User: The target is the Peptidase M15C domain-containing protein from a Xanthomonadales bacterium.

Target sequence: MTLRQKQSKFASMTALLIQVAYEQGYEMTIGDVWARSGHIRGSFHYKKLAIDLNLFKNGKYLKGTKAHELLGLFWESIGGTWGGRWQDGNHYSYGE

Starting nanobody, numbered sequentially: EVQLVESGGGLVQAGGSLRLSCVASGITFDDLNLAWYRQPPGNERDWVATIIDYATVTADSVKGRFTVSRDNAKNTLYLQMNSLEPEDTATYYCWDPRRLIWGQGTLVTVSS

Backbone model:
């Protein structure tokens, strides 16, 4: 796959993740999607293959990797990489 | 120890139906996220469907034809496949993303 094709696949996967989150009773805001700095070297944010998502339930901001676990495992189930494996639980990416 | 065993594959004519089973052991279904994948001959594994908590999500390519369900008493995930097409020919795998465990797979062959 070309980089543009990976970005298109990532966008489709992200739409599904957000839809699933709302179906499960969550709400979200979108954090970093594309960045020129402020992330580790090689970050998928610089390739537009990563998104940071803030998670809310019943109006309450949910912090930490544990709060994202259900959605993180879902993301992994469809072929994504979830940052909770390295304690960055709001991070969702696609690719190597 | 977690183990996933798929069954129910076989040869079927186009337009036919099959039901696949994935029996999970060593886990409780209330913390279970399981997915169905398929690997067509000579191709990569493709996501088919996921159960998340008590809801299901399916890939667009099989939406309306494939249905996922589970039986908590039997610790079993099902994939009901209807209106099968030759491109559905693949080895079907059960996948546990929490534990990074694949089942051994069950072969489905759809003849034209």
């Amino acid at each position: 796959m070309t980089l543009r094709q990976k970005q298109s696949k990532f966008a489709s996967m992200t739409a599904l993740l957000i839809q699933v989150a709302y179906e499960q009773g969550y709400e979200m805001t979108i954090g970093d999607v594309w960045a020129r700095s402020g992330h580790i070297r090689g970050s998928f944010h610089y390739k537009k293959l990563a998104i940071d998502l803030n998670l809310f339930k019943n109006g309450k901001y949910l912090k930490g990797t544990k709060a994202h676990e259900l959605l993180g495992l879902f993301w992994e189930s469809i072929g994504g990489t979830w940052g909770g494996r390295w304690q960055d639980g709001n991070h969702y990416s696609y690719g190597e | 120890e977690v183990q996933l065993v798929e069954s129910g594959g076989g040869l079927v004519q186009a337009g036919g139906s099959l039901r696949l089973s994935c029996v999970a052991s060593g886990i409780t279904f209330d913390d279970l996220n399981l997915a169905w994948y398929r690997q067509p001959p000579g191709n990569e594994r493709d996501w088919v469907a996921t159960i998340i908590d008590y809801a299901t999500v399916t890939a667009d390519s099989v939406k309306g034809r494939f249905t996922v369900s589970r039986d908590n008493a039997k610790n079993t995930l099902y994939l009901q496949m209807n209106s099968l097409e030759p491109e559905d020919t693949a080895t079907y795998y059960c996948w546990d993303p929490r534990r990074l465990i694949w089942g051994q797979g069950t072969l489905v062959t759809v003849s034209s």

Advisor: Every structure and binding outcome here comes from computation, not from experiment.

User: Does T50Q, in CDR2, make a better binder than the starting design?

Advisor: No, it is predicted to be poorer. The binder's T50 packs against target F74 and S77 and hydrogen-bonds to S77. Glutamine keeps the bond but loses the S77 packing. Contacts shift elsewhere too, with binder Y37 losing its bond to the target's G79 backbone. The longer side chain probably fits less snugly, so T50 stays.

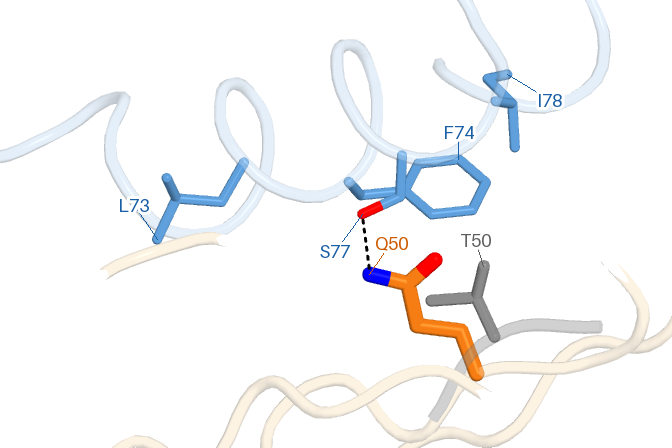
T50Q beside target L73, F74, S77 and I78, with the old side chain gray, the new one orange and target residues blue. Only one of the repeated predictions is pictured each time, with dashes for its possible hydrogen bonds; the text follows the consensus of the predictions, so the two can differ.

User: Does L100R, in CDR3, lose affinity for the target?

Advisor: No, it gains predicted affinity. Leucine only grazes target R85, whereas arginine forms a salt bridge with target E76. In this design, that attraction plausibly outweighs sitting near the like-charged R85. The L100R variant becomes the working design, the one that further swaps build on.

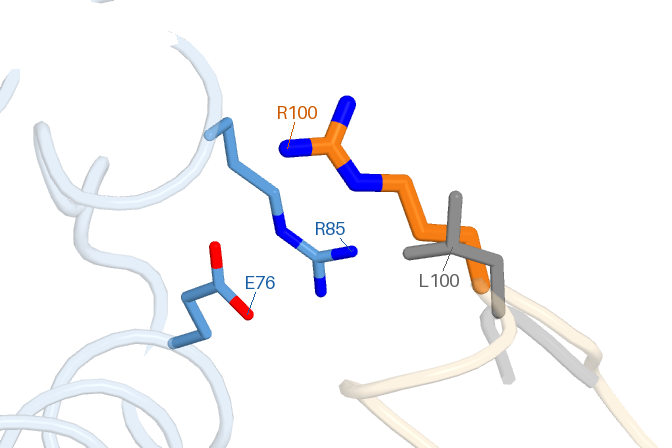
L100R with target E76 and R85.

User: Would P97E, also in CDR3, be preferred over the working design?

Advisor: No, the working design is predicted to bind far better. Its P97 packs on target E76 and S77, and its backbone hydrogen-bonds to target R85. The variant has no reliable pose, so any explanation is tentative, but a long, polar side chain may sit badly here.

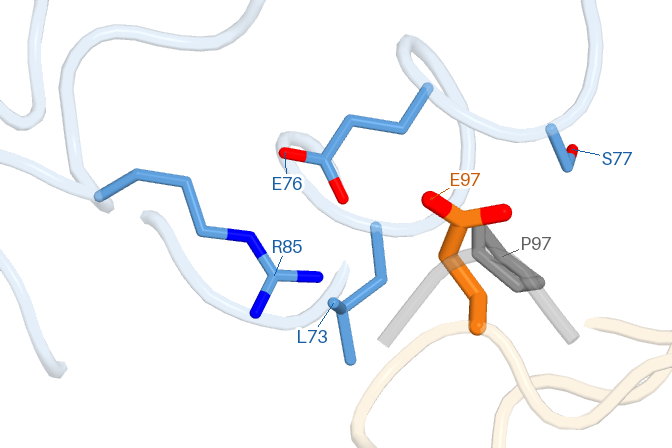
P97E with target L73, E76, S77 and R85.

User: Is the R98N version, one position along, a better binder?

Advisor: No, it is modelled as a poorer one. The binder's R98 forms a salt bridge with target E69, packs on L73 and bonds to R85 through its backbone. The shorter, neutral asparagine only brushes L73 and R85, and binder P97 loses its own bond to R85. This design seems to depend on those contacts, and R98 stays.

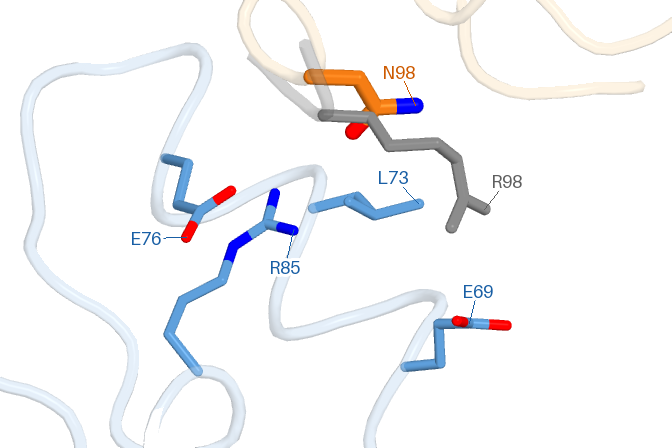
R98N with target E69, L73, E76 and R85.

User: Does N33D, in CDR1, cost affinity?

Advisor: No, predicted affinity is preserved. In the working design, N33 makes only glancing contact with target L70 and L73. The similarly sized aspartate still grazes L73, and binder I52 picks up packing there. With no clear gain, the swap is not kept.

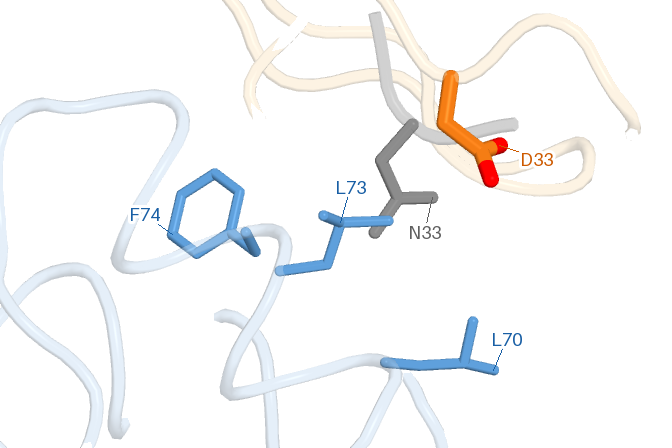
N33D with target L70, L73 and F74.

User: Would P97Q+R100V be preferred for engaging the target?

Advisor: No, the working design is expected to bind far better. The pair replaces both the proline resting on target E76 and S77 and the arginine paired with E76. No trustworthy pose emerges, and this design alone cannot show which swap is responsible.

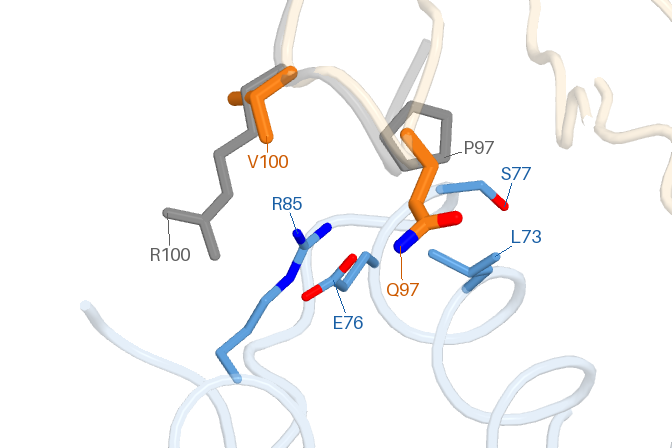
P97Q+R100V laid onto the earlier design's pose, with target L73, E76, S77 and R85.

User: Is P97Q by itself a better binder than the working design?

Advisor: No, it is predicted to be far poorer, again without a dependable pose. Replacing the proline with glutamine is thus enough for a large drop, even with binder R100 present. Glutamine is neutral, so charge is unlikely to be the whole problem with P97E. Their shared long, flexible, polar shape may be at fault.

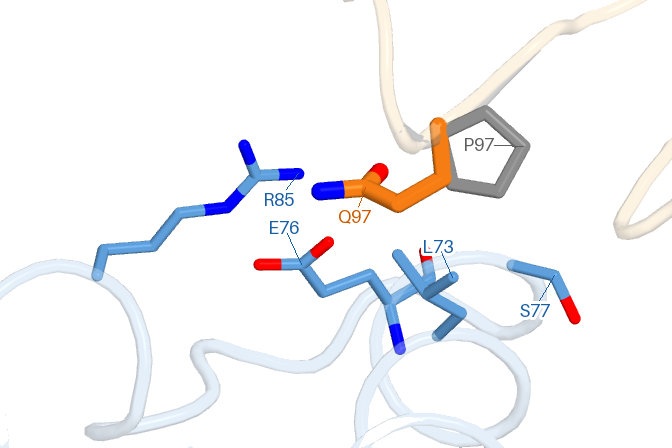
P97Q laid onto the earlier design's pose, with target L73, E76, S77 and R85.

User: Does the N33R variant lose affinity?

Advisor: Yes, the predicted loss is large. Arginine packs on target L70 and L73, which asparagine hardly reaches, so the added contact does not explain the result. A bulky, charged group may be costly against these leucines, where the small aspartate is tolerated.

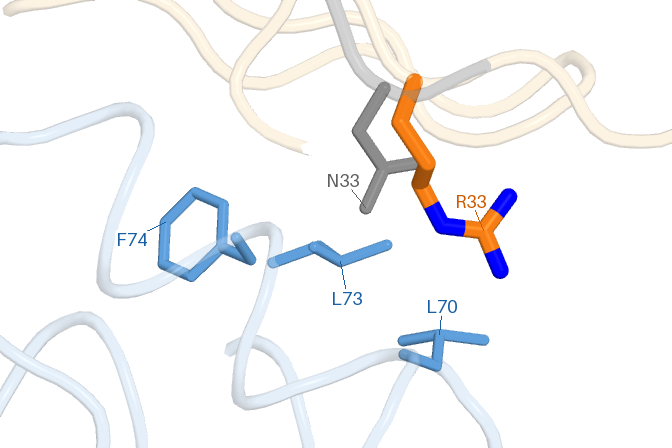
N33R with target L70, L73 and F74.

User: Would R100W be preferred over the working design?

Advisor: No, the working design binds far better in the predictions. The variant adopts a different pose: the salt bridge to target E76 is gone, and tryptophan lies against target V20, Q24, Y26, L70 and L71. The large aromatic ring may draw the binder toward this mostly hydrophobic patch, into a less favorable arrangement overall.

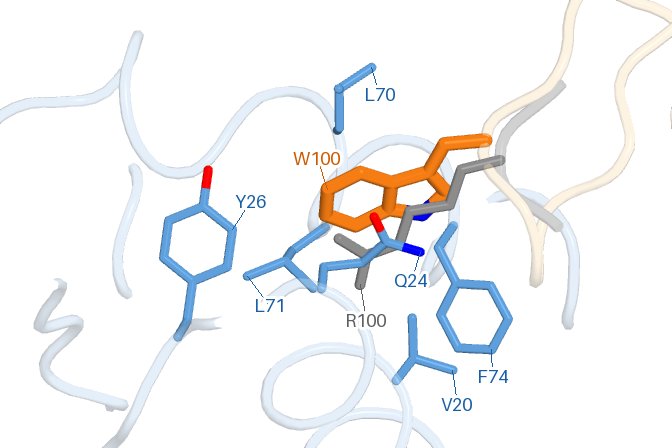
R100W with the old binder laid onto the new pose, beside target V20, Q24, Y26, L70, L71 and F74.

User: Does F29Y+A55L, in CDR1 and CDR2, make a better binder?

Advisor: Yes, it is predicted to be the better binder. Position 29 has no stable contact with the target either way. Binder A55 only skims target Q24, but leucine packs on V20, Q24, L70 and F74, while binder I52 adds packing on L73. Covering this largely nonpolar helical surface is a plausible cause, though the two swaps are not tested separately. Both join L100R in the working design.

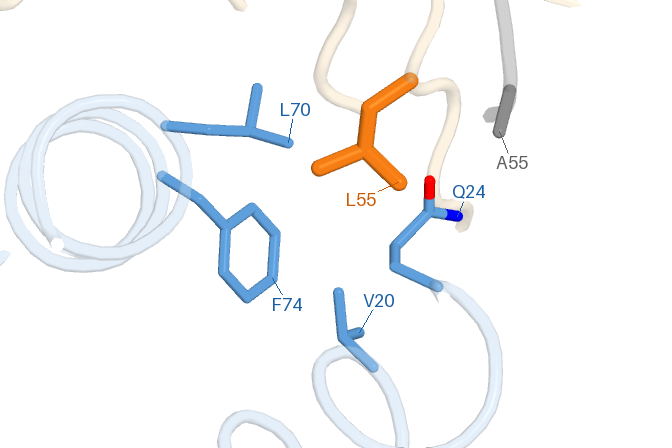
A55L with target V20, Q24, L70 and F74.

User: On this new working design, does R98N lose affinity?

Advisor: No, this time computed affinity is preserved. The salt bridge to target E69 and the packing on L73 still disappear, as does binder P97's bond to target R85. However, N98 now hydrogen-bonds to R85, and binder R100 no longer sits near that like charge. These changes, or the added CDR2 packing, may compensate. The swap is not carried forward.

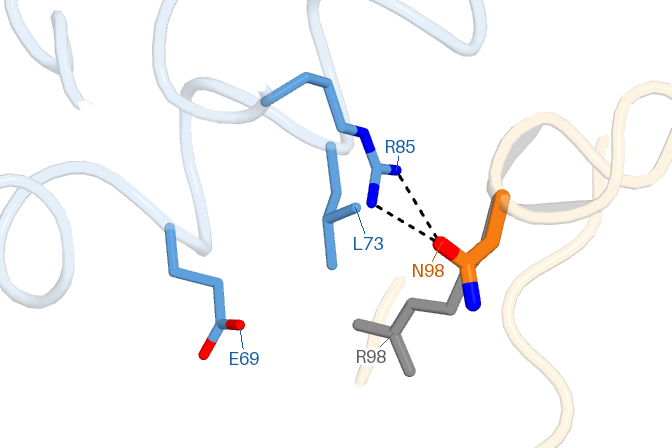
R98N with target E69, L73 and R85.

User: Would I52L, in CDR2, be preferred?

Advisor: No, the working design is predicted to bind better. Both side chains pack on target L70, L73 and F74. With leucine, though, binder L55 loses contact with L70, and binder P97 and R98 lose their backbone bonds to target R85. Branching at a different carbon may shift how the binder sits.

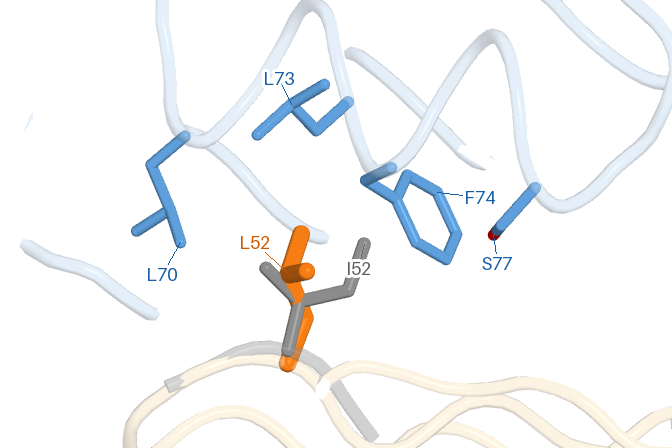
I52L with target L70, L73, F74 and S77.

User: Is the Y54E version, in the same loop, a better binder?

Advisor: No, the two are predicted to be on par. Tyrosine packs on target L70, while glutamate makes no lasting contact. That packing apparently contributes little, and the working design is unchanged.

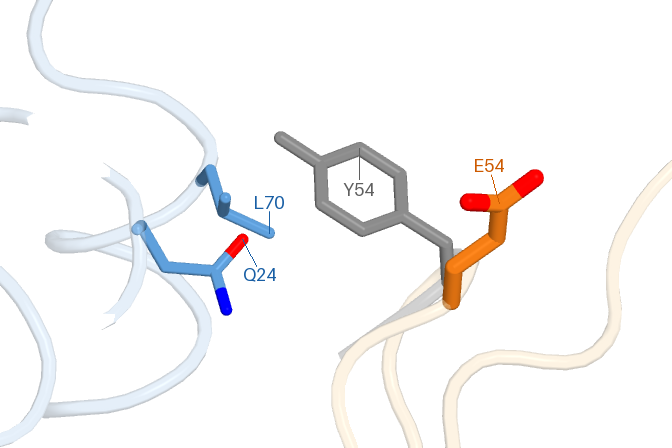
Y54E with target Q24 and L70.

User: Does I52T+Y54K lose affinity?

Advisor: Yes, it loses predicted affinity. K54 still packs on target L70, but T52 gives up the isoleucine's hold on target L70, L73 and F74, and binder R98 slips off L73. The smaller, more polar threonine is the likelier cause, since position 54 tolerates glutamate, although neither swap is isolated.

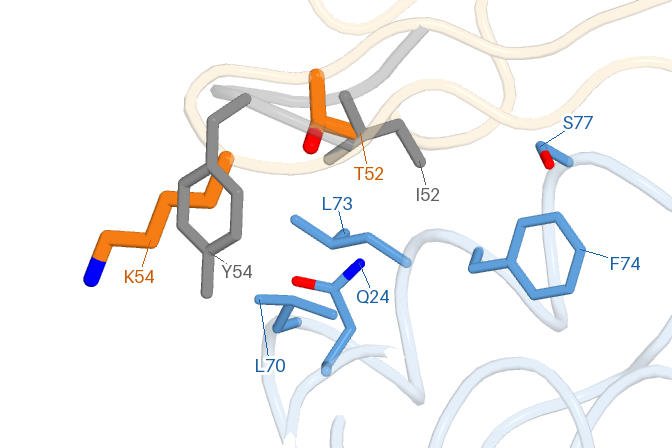
I52T+Y54K with target Q24, L70, L73, F74 and S77.

User: Would P97I be preferred for engaging the target?

Advisor: No, neither is predicted to bind better. Isoleucine packs on target L73 and S77, where proline packs on E76 and S77, and the backbone bond to R85 survives. Proline is therefore not essential in this design, though it stays. The glutamate and glutamine swaps precede F29Y+A55L, so the contrast could reflect the background as well as the side chain.

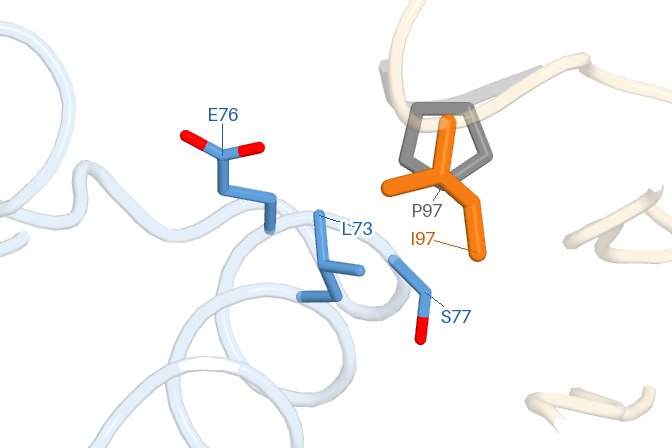
P97I with target L73, E76 and S77.

User: Does R100P make a better binder?

Advisor: No, they are modelled as on par. In the current working design, R100 lies near target R85 without its earlier salt bridge to E76, so there may be little to lose. Proline makes no steady contact. Elsewhere, binder R98 loses its salt bridge to target E69 and some packing shifts, with no clear net cost. R100 remains.

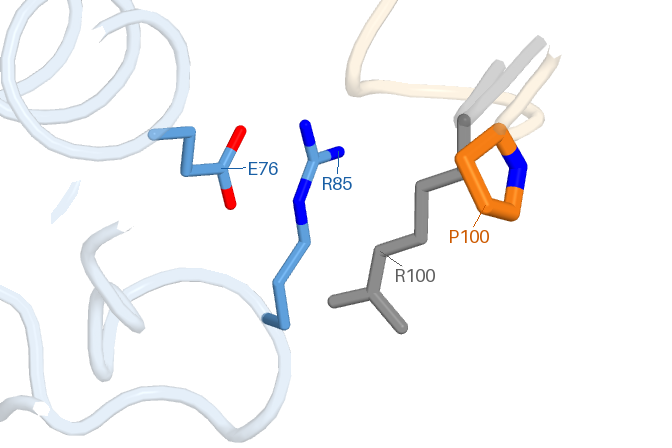
R100P with target E76 and R85.

User: Does L55I+W95M, in CDR2 and CDR3, lose affinity?

Advisor: No, affinity is expected to hold. I55 keeps the packing on target V20, Q24 and L70 but misses F74, and M95 rests on target S77 as tryptophan does. Binder I52 and V57 lose contact with target L70 and V20, respectively. Enough nonpolar coverage seems to remain, but the pair is not adopted.

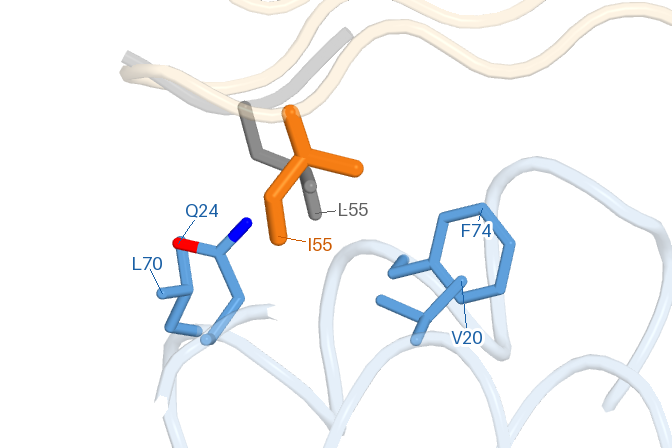
L55I with target V20, Q24, L70 and F74.

User: Would P97H be preferred over the working design?

Advisor: No, the predictions favor neither. Histidine keeps the packing on target E76 and S77 and hydrogen-bonds to the L73 backbone, while the backbone bonds from binder positions 97 and 98 to target R85 are lost. The changes may roughly cancel, showing that a polar ring can be accommodated here. P97 stays.

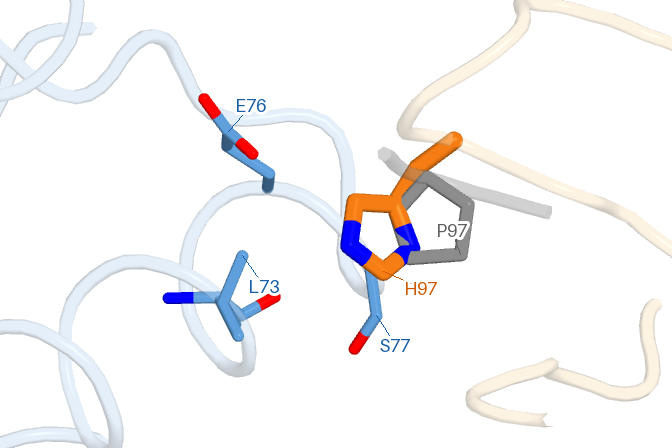
P97H with target L73, E76 and S77.

User: Which design is best overall?

Advisor: The one carrying F29Y+A55L+L100R. It has a confidently modelled interface and is predicted to bind far better than the starting nanobody.

Final sequence: EVQLVESGGGLVQAGGSLRLSCVASGITYDDLNLAWYRQPPGNERDWVATIIDYLTVTADSVKGRFTVSRDNAKNTLYLQMNSLEPEDTATYYCWDPRRRIWGQGTLVTVSS

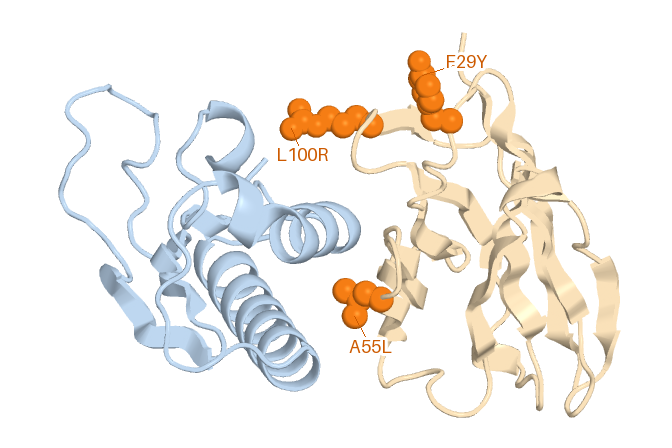
The whole final complex, with the target pale blue, the binder pale orange and the side chains that differ from the start as orange spheres.

User: What does this target want from a binder?

Advisor: The predictions favor nonpolar coverage of the helical surface around target V20, L70, L73 and F74, supplied by binder I52, L55 and V57. Position 52 does best with isoleucine, and 55 suits leucine, with isoleucine tolerated alongside W95M. The compact binder T50 both packs on and bonds to target S77. In the framework, Y37 bonds to the backbone of target S77 and G79, and W47 covers target L16 and I78, though neither is varied.

In CDR3, proline, isoleucine or histidine at 97 can sit against target S77. Arginines at 98 and 100 can pair with target E69 and E76, but both are replaceable individually once F29Y+A55L is present. Binder position 54 also has some latitude.

The predictions argue against glutamine at 50, leucine at 52 and probably threonine there too. In the background where they are tested, the largest losses come from arginine at 33, glutamate or glutamine at 97, and tryptophan at 100.